# An antibody Fv against a cyanobacterial FHA domain-containing protein

The starting design was an antibody Fv modelled against an FHA domain-containing protein from Cyanophyceae, possibly a single domain of it. All structures and outcomes here came from prediction, with nothing measured at the bench. Numbering runs sequentially along each chain.

Target: MILLNLLHPQESLPAQSWTFEDETVIRVGRANDNHVVLYSAVVSRYHVELRQVETGWEIVSLGANGTYVDGDRVSQVPVTDGVIFRLARSGPQIQIRLKLDAEAQIDQRKEMDQIKPNTIPSSHKHSQVRLR

Starting design: VH: QVQLQQSGSELVRPGASVKLSCKASGYTLSDSFIHWVKQRPGQGLEWIGTISLDFGSAYYDEKFKNKATLTVDTSSSTAFMQLSSLTSEDSAVYFCTREQHSYLKPEFFHYWGQGTLVTVSA VL: QAVVTQESALTTSPGETVTLTCRSSTGAVTEDDFVNWVQEKPDHFFTGLIGDTSLRLPGVPARFSGSLIGHKAALTITGAQTEDESVYFCALWLNELLVFGGGTKLTVL

Predicted starting complex, target first:
Amino acid sequence: MILLNLLHPQESLPAQSWTFEDETVIRVGRANDNHVVLYSAVVSRYHVELRQVETGWEIVSLGANGTYVDGDRVSQVPVTDGVIFRLARSGPQIQIRLKLDAEAQIDQRKEMDQIKPNTIPSSHKHSQVRLR
Amino acid sequence: QVQLQQSGSELVRPGASVKLSCKASGYTLSDSFIHWVKQRPGQGLEWIGTISLDFGSAYYDEKFKNKATLTVDTSSSTAFMQLSSLTSEDSAVYFCTREQHSYLKPEFFHYWGQGTLVTVSA
Amino acid sequence: QAVVTQESALTTSPGETVTLTCRSSTGAVTEDDFVNWVQEKPDHFFTGLIGDTSLRLPGVPARFSGSLIGHKAALTITGAQTEDESVYFCALWLNELLVFGGGTKLTVL
């Protein structure tokens, strides 16, 4: 299980969260067929892959504007619990959690059930969820 | 509704500097970028750069890096552009426009400011 | 230095379908270029029409649509109206830089 939190710049709660239980590759980008769809001009259509390998997960940068961890541009790095990556220098920030408490897992599962690919509108409205 | 209110016209001499403002108002403005665009008569539109209202991080087209400086006052949701070492080539209308970024909805450049006329006159 | 090219002027009639195009000097326009279309009405009144190639912004009439046709971005007005007489700009995002086209003056007679 892996949790992705879209960070809000001024709020302590994430703007949205995604939980993945069975995926070994998680795609992040502007294209509607990603697992995590982020609408920004600086985000490539296919910007980041999270890949499960024998030793855990890796962040793999694919986007032309790069992916940044602790201010440094990365190409392929291991995931540590709580790591934050930024898509482009000015784009969204995603936090990765590998370990969750029981209450957070319940809330994340509800949000995951609302994340569906292939929305016809410019974004899938139910993909935007606030945690309470 | 989001509105962008720009500062008034400027008449300045060559070599001087000016500071233009763009005040954003409306609903929550977090996750917003203010873009600055130059329009000279007959030249179309030129993108100058952008600034985050939340963080003050600025990005520029290379041709404007030594001409324009973007800043923000986050408490008033106001973006600023300072133009330095003015020449007649800087005479234009300057617009701000907001890129609304929840990242979850593709709402871009909905509204533009009314423009600020800058005239550089010897 | 990328150059984005549009038709300088087009003429159509009320009720007709017209297509404006937007070409990049760097190659074929793709969905990765994050194409935007904006309208300039008299007195420098700008409003956004289309984002991310084909996504109609809120309040934009349904007769406006964005697409890719061949190697170009396209703005199509299906059933043009006299109030659609305007200048239309496309813009592409290339490596975090926004590059505007020269604009197309649409005349509706």
């Amino acid at each position: 299980m892996i949790l992705l939190n879209l960070l809000h710049p001024q709020e302590s709660l994430p703007a949205q969260s995604w939980t993945f239980e069975d995926e070994t590759v998680i795609r992040v980008g502007r294209a509607n067929d990603n697992h995590v769809v982020l609408y920004s001009a600086v985000v490539s259509r296919y910007h980041v892959e999270l890949r499960q390998v024998e030793t855990g997960w890796e962040i793999v940068s694919l986007g032309a504007n790069g992916t940044y961890v602790d201010g440094d541009r990365v190409s392929q790095v291991p995931v540590t619990d709580g790591v934050i990556f930024r898509l482009a220098r000015s784009g969204p920030q995603i936090q990765i959690r590998l370990k969750l408490d029981a209450e957070a897992q319940i809330d994340q599962r509800k949000e995951m059930d609302q994340i569906k690919p292939n929305t016809i509108p410019s974004s899938h409205k139910h993909s935007q969820v606030r945690l309470r | 509704q989001v509105q962008l209110q720009q500062s008034g016209s400027e008449l300045v001499r060559p070599g001087a500097s000016v500071k233009l403002s763009c005040k954003a108002s409306g609903y929550t403005l977090s996750d917003s970028f203010i873009h600055w665009v130059k329009q000279r008569p007959g030249q179309g539109l030129e993108w100058i750069g952008t600034i985050s209202l939340d963080f003050g991080s600025a990005y520029y087209d290379e041709k404007f890096k030594n001409k324009a400086t973007l800043t923000v006052d986050t408490s008033s949701s106001t973006a600023f552009m300072q133009l330095s070492s003015l020449t007649s080539e800087d005479s234009a209308v300057y617009f701000c426009t907001r890129e609304q970024h929840s990242y979850l909805k593709p709402e871009f450049f909905h509204y533009w400011g009314q423009g600020t006329l800058v005239t550089v006159s010897a | 230095q990328a150059v984005v090219t549009q038709e300088s002027a087009l003429t159509t009639s009320p009720g007709e379908t017209v297509t404006l195009t937007c070409r990049s000097s760097t190659g074929a326009v793709t969905e990765d270029d994050f194409v935007n279309w904006v309208q300039e009405k008299p007195d420098h009144f700008f409003t956004g029409l289309i984002g991310d190639t084909s996504l109609r912004l809120p309040g934009v009439p349904a007769r406006f649509s964005g697409s890719l046709i061949g190697h170009k971005a396209a703005l199509t007005i299906t059933g043009a109206q006299t109030e659609d007489e305007s200048v239309y700009f496309c813009a592409l995002w290339l490596n975090e830089l926004l590059v505007f086209g020269g604009g197309t003056k649409l005349t509706v007679l």

CDR-H3 lay across target strands and an adjoining loop. VH Y103 touched target L6, S40 and P92, VH L104 rested on target L6, Q16 and W18, and VH P106 and F108 flanked target Y39. The light chain met a more charged surface, with VL E31 forming a salt bridge to target R45 and VL D52 to target R30.

## VL D33->H and VL L98->R

The first step mutated D33 in CDR-L1 and L98 in CDR-L3, neither in steady contact with the target. By the model, the variant was less likely to bind, and it was dropped.

The new side chains made no steady contact either. The pose shifted, and VL E31 lost its backbone hydrogen bond to target R30. Making the light chain more positive near target arginines may have been unfavorable, though the two mutations cannot be separated.

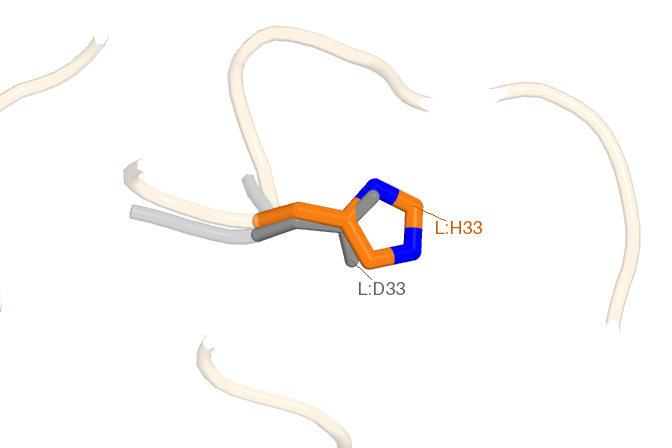
VL D33->H, with the old binder laid onto the new pose and no target residue close enough to draw; close-ups show old side chains in gray, new ones in orange and target residues in blue. The close-ups each come from a single predicted structure, whose polar contacts are dashed; some don't hold up in repeat predictions, and the text doesn't count them.

## VH D54->N and VH Y103->D

D54 in CDR-H2 only grazed target Q10. Y103, besides its packing, made a backbone-to-backbone hydrogen bond with target Y39. This pair was predicted to be far less likely to bind and was discarded.

The model could not place the variant with confidence. Trading a packed aromatic ring for a short, charged side chain is the likelier cause, although VH D54->N was never tested alone.

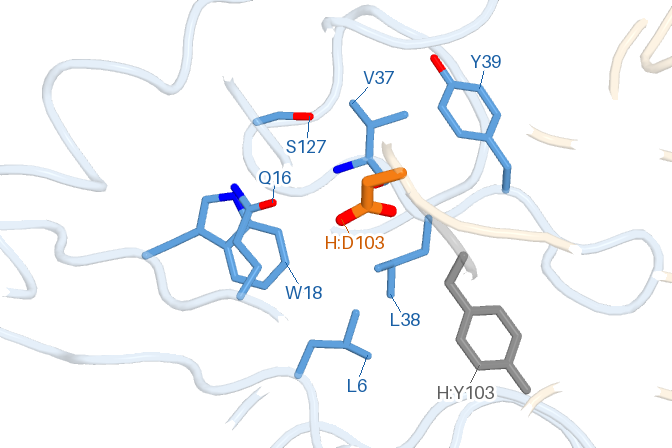
VH Y103->D, with the variant laid onto the earlier design's pose, near target L6, Q16, W18, L38 and Y39.

## VH D31->N and VH F108->L

D31 in CDR-H1 brushed target H8, while F108 in CDR-H3 leaned on target Y39. The predicted chance of binding stayed about level, so the starting design was retained.

VH N31 skimmed target P9, and VH L108 had no steady partner. The ring at 108 therefore seemed dispensable here, unless new contacts from VH F33 and F55 compensated. VL E31 lost the same hydrogen bond as in the first step, so that loss alone is a poor explanation for the earlier decline.

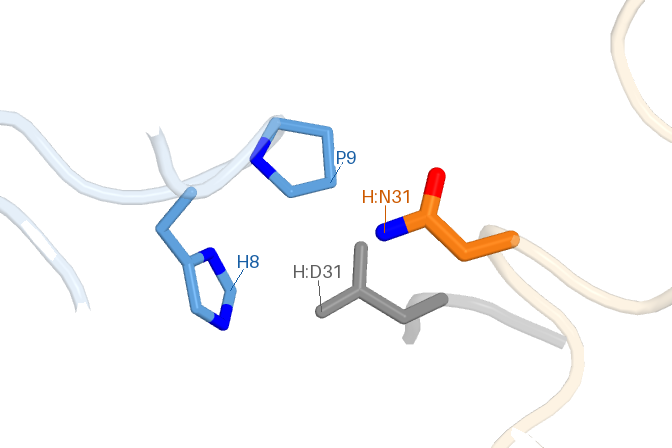
VH D31->N beside target H8 and P9.

## VH L104->I

L104 in CDR-H3 sat against the target strand residues L6, Q16 and W18. The model judged the variant about as likely to bind as before, and leucine stayed.

VH I104 kept only the contact with target Q16. Isoleucine branches closer to the backbone but matches leucine in size and hydrophobicity, which apparently sufficed.

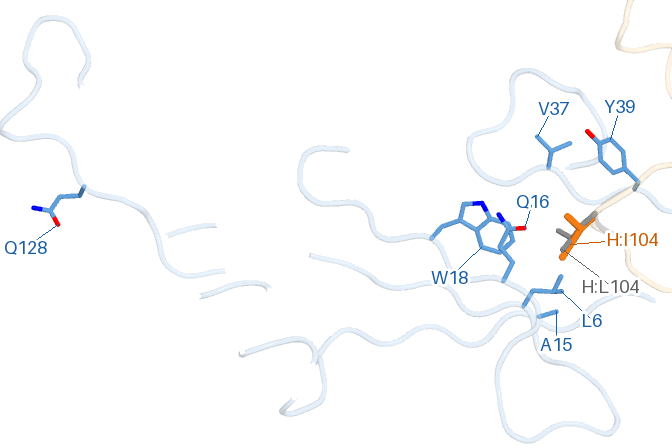
VH L104->I with target L6, Q16, W18 and Y39.

## VH S57->V

S57 in CDR-H2 had no steady contact with the target. This mutation made binding more likely, by the model, and the variant became the best design so far.

Valine did not engage the target either. As the pose shifted, VH Y103 gained packing against target L38 and VH H101 left target S40. An indirect effect on loop shape is plausible, but the contacts do not establish it.

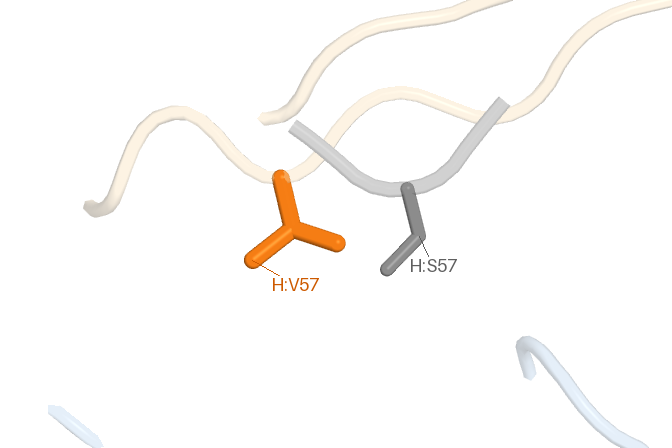
VH S57->V, with no target residue near enough to draw.

## VH Q100->E

Q100 in CDR-H3 was not steadily touching the target. The modelled likelihood of binding was essentially unchanged, and the mutation was not kept.

VH E100 also lacked a steady partner. With no interaction to break, this position seemed able to tolerate a charge.

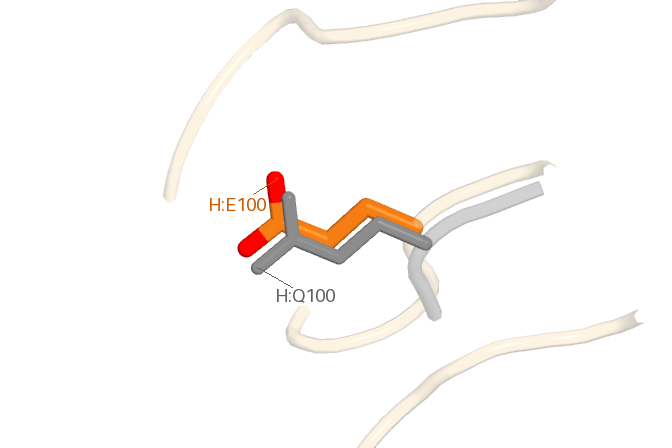
VH Q100->E, with no target residue within drawing range.

## VH Y103->R and VL N95->V

VH Y103 now packed against target L6, L38, S40 and P92, while VL N95 in CDR-L3 lightly touched target N65 and R89. Binding became far less likely in the prediction, and both mutations were set aside.

No reliable placement emerged. Arginine is long enough to replace tyrosine, but its charge probably suits this largely nonpolar patch no better than aspartate's. The VL mutation may also have contributed.

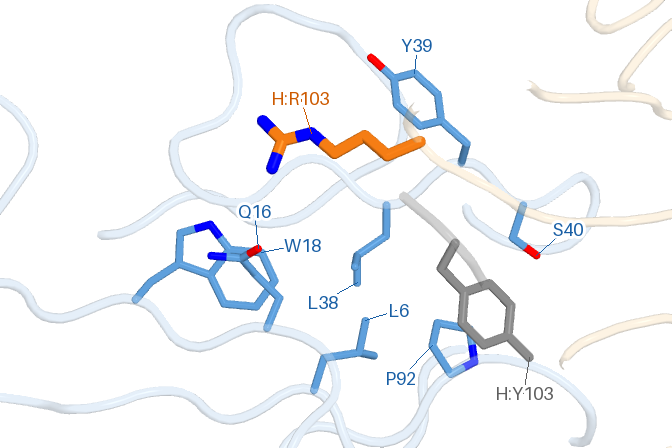
VH Y103->R, with the variant laid onto the earlier design's pose, near target L6, L38, Y39, S40 and P92.

## VH Y59->F and VL F34->L

VH Y59 in CDR-H2 rested on target S90, and VL F34 in CDR-L1 covered target R30, S40 and A41. The model found this variant less likely to bind, so the best design so far stood.

VH F59 moved to target V42 and N65. VL L34 touched target R30 and Y39, and a salt bridge between VL D32 and target R30 disappeared. A flat ring may support the arginine better than leucine does, but the missing hydroxyl at VH 59 could matter too.

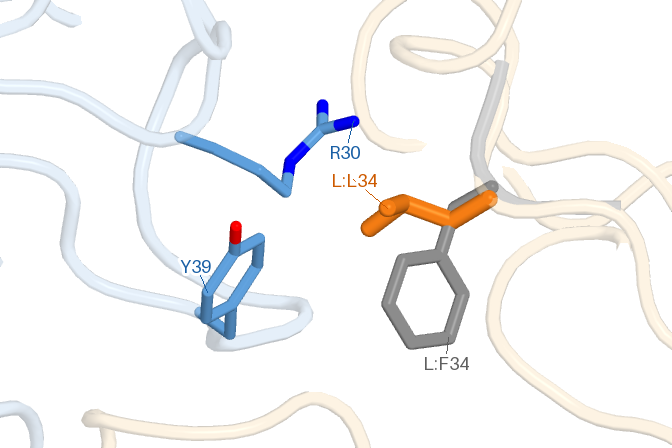
VL F34->L with target R30 and Y39, the old binder laid onto the new pose.

## VH D31->Y and VH F55->S

At this point D31 had no steady contact, and F55 in CDR-H2 lay against target P9. Together the mutations left the design less likely to bind, by the model, and neither was carried forward.

VH Y31 packed against target H8 and P9, whereas VH S55 held no steady contact. Farther away, VL E31 lost its salt bridge to target R45. Reaching the proline from another loop may have displaced the Fv, though neither mutation was isolated.

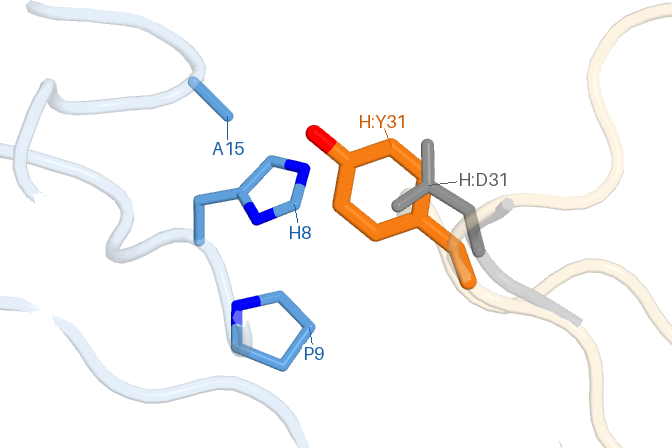
VH D31->Y next to target H8, P9 and A15.

## VH L104->N

In the best design so far, L104 touched target L6 and Q16. The variant was far less likely to bind in the model's view and was rejected.

The Fv adopted a different pose, with VH N104 just grazing target R130. Asparagine is close to leucine in size, so its polarity was the probable problem.

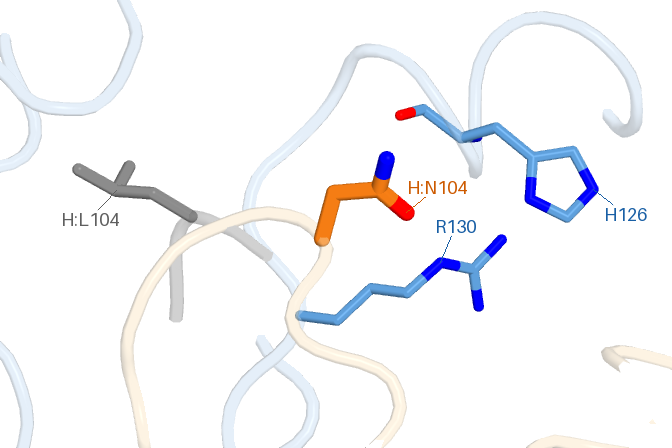
VH L104->N near target H126 and R130, the old binder laid onto the new pose.

## VH Y103->H

This step changed only Y103, the ring seated among target L6, L38, S40 and P92. Its predicted chance of binding fell steeply, and tyrosine was retained.

In a different pose, VH H103 kept the backbone hydrogen bond to target Y39 but packed only against target P92. That bond was evidently not enough. Like aspartate and arginine, the smaller, more polar histidine probably could not replace tyrosine's broad nonpolar face.

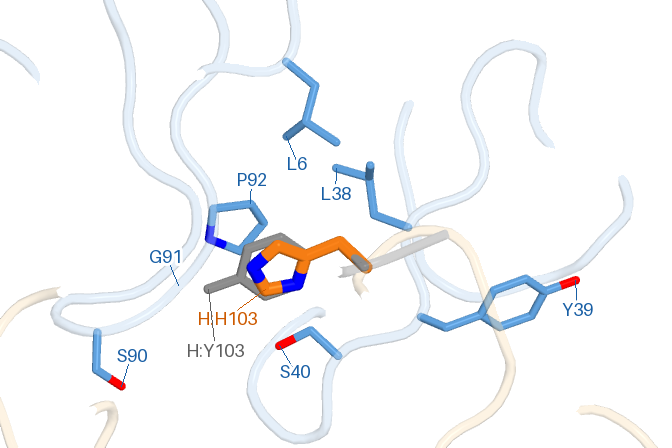
VH Y103->H among target L6, L38, Y39, S40 and P92.

## VH L104->E

The leucine lying on target L6 and Q16 was next exchanged for glutamate. By the model, this design was much less likely to bind, and it went no further.

The pose changed, placing VH E104 against target T119. Alongside the isoleucine and asparagine variants, this suggests that the strand surface prefers a hydrophobic partner, since covering a polar or charged group costs it its hydration.

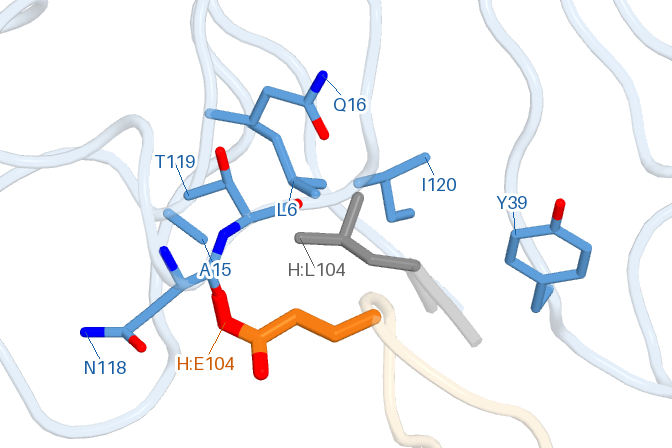
VH L104->E with target L6, Q16, Y39 and T119.

## VH A58->T and VH H110->I

Neither A58 in CDR-H2 nor H110 in CDR-H3 steadily contacted the target. The model rated the variant more likely to bind, making it the best design so far, with VH V57 still in place.

Both new side chains stayed out of steady contact. In the shifted pose, VH Q100 hydrogen-bonded to the backbone of target Y39, and VL L55 packed against the same residue. Meanwhile VH F55 left target P9, VH Y59 left target S90 and VH Y103 left target L38. Closer engagement of target Y39 may explain the gain, but neither mutation can be credited individually.

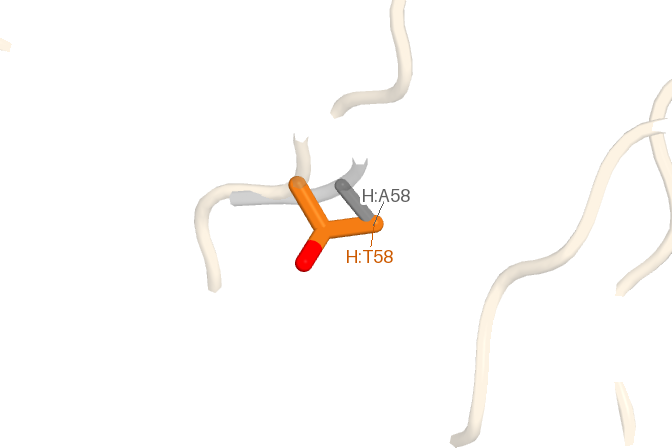
VH A58->T, with the old binder laid onto the new pose and no target residue close enough to draw.

## VH Q100->E and VH S102->D

Q100 now had its hydrogen bond to target Y39, which S102, also in CDR-H3, only brushed. Predicted binding became far less likely, and the pair was dropped.

VH E100 had no steady contact, and VH D102 still only skimmed target Y39. VH F108 and VL L55 both came away from that tyrosine. Glutamate at 100 had been tolerated earlier, so the decline may reflect the loss of the newly formed hydrogen bond, the added aspartate, or both.

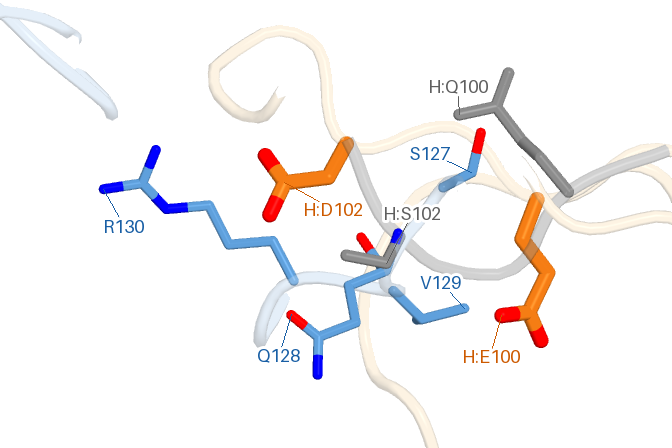
VH Q100->E and VH S102->D near target S127, Q128, V129 and R130, the old binder laid onto the new pose.

## The final design

The best design overall carried VH S57->V, A58->T and H110->I. By the model, it was far more likely to bind than the start, and its interface was confidently predicted.

Final design: VH: QVQLQQSGSELVRPGASVKLSCKASGYTLSDSFIHWVKQRPGQGLEWIGTISLDFGVTYYDEKFKNKATLTVDTSSSTAFMQLSSLTSEDSAVYFCTREQHSYLKPEFFIYWGQGTLVTVSA VL: QAVVTQESALTTSPGETVTLTCRSSTGAVTEDDFVNWVQEKPDHFFTGLIGDTSLRLPGVPARFSGSLIGHKAALTITGAQTEDESVYFCALWLNELLVFGGGTKLTVL

The contacts of VH Y103 and L104 matched those at the start. VH Y27 and L29 now met target H8, while VH F55 and Y59 reached target H124 and V129, respectively.

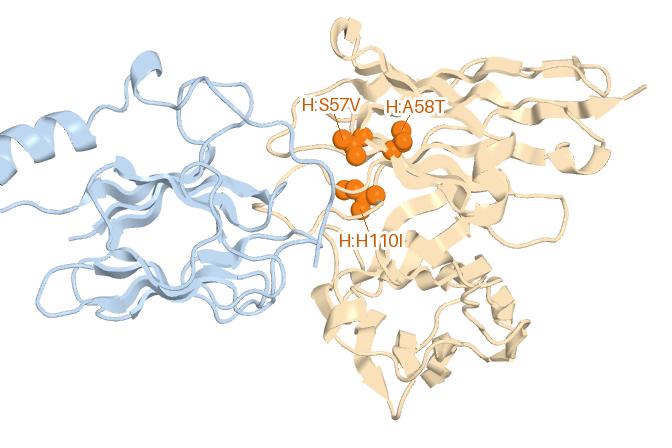
The final complex, with the target in pale blue, the binder in pale orange and side chains that differ from the start as orange spheres.

## What this target wants

The predictions favor tyrosine at VH 103, against target L6, S40 and P92, and a hydrophobic side chain at VH 104, where leucine and isoleucine fared alike. They also favor surrounding target Y39 with backbone hydrogen bonds from VH Y103 and Q100 and packing from VH P106 and VL L55. On less direct evidence, they support keeping VL F34 over target R30 and the acidic VL E31 and D52 opposite target R45 and R30.

The clearest things to avoid are histidine or a charged residue at VH 103, a polar or charged residue at VH 104, and paired acids at VH 100 and 102. The predicted gains came from small or hydrophobic, β-branched residues at VH 57, 58 and 110, none steadily touching the target, so loop positions just outside the contact surface deserve attention.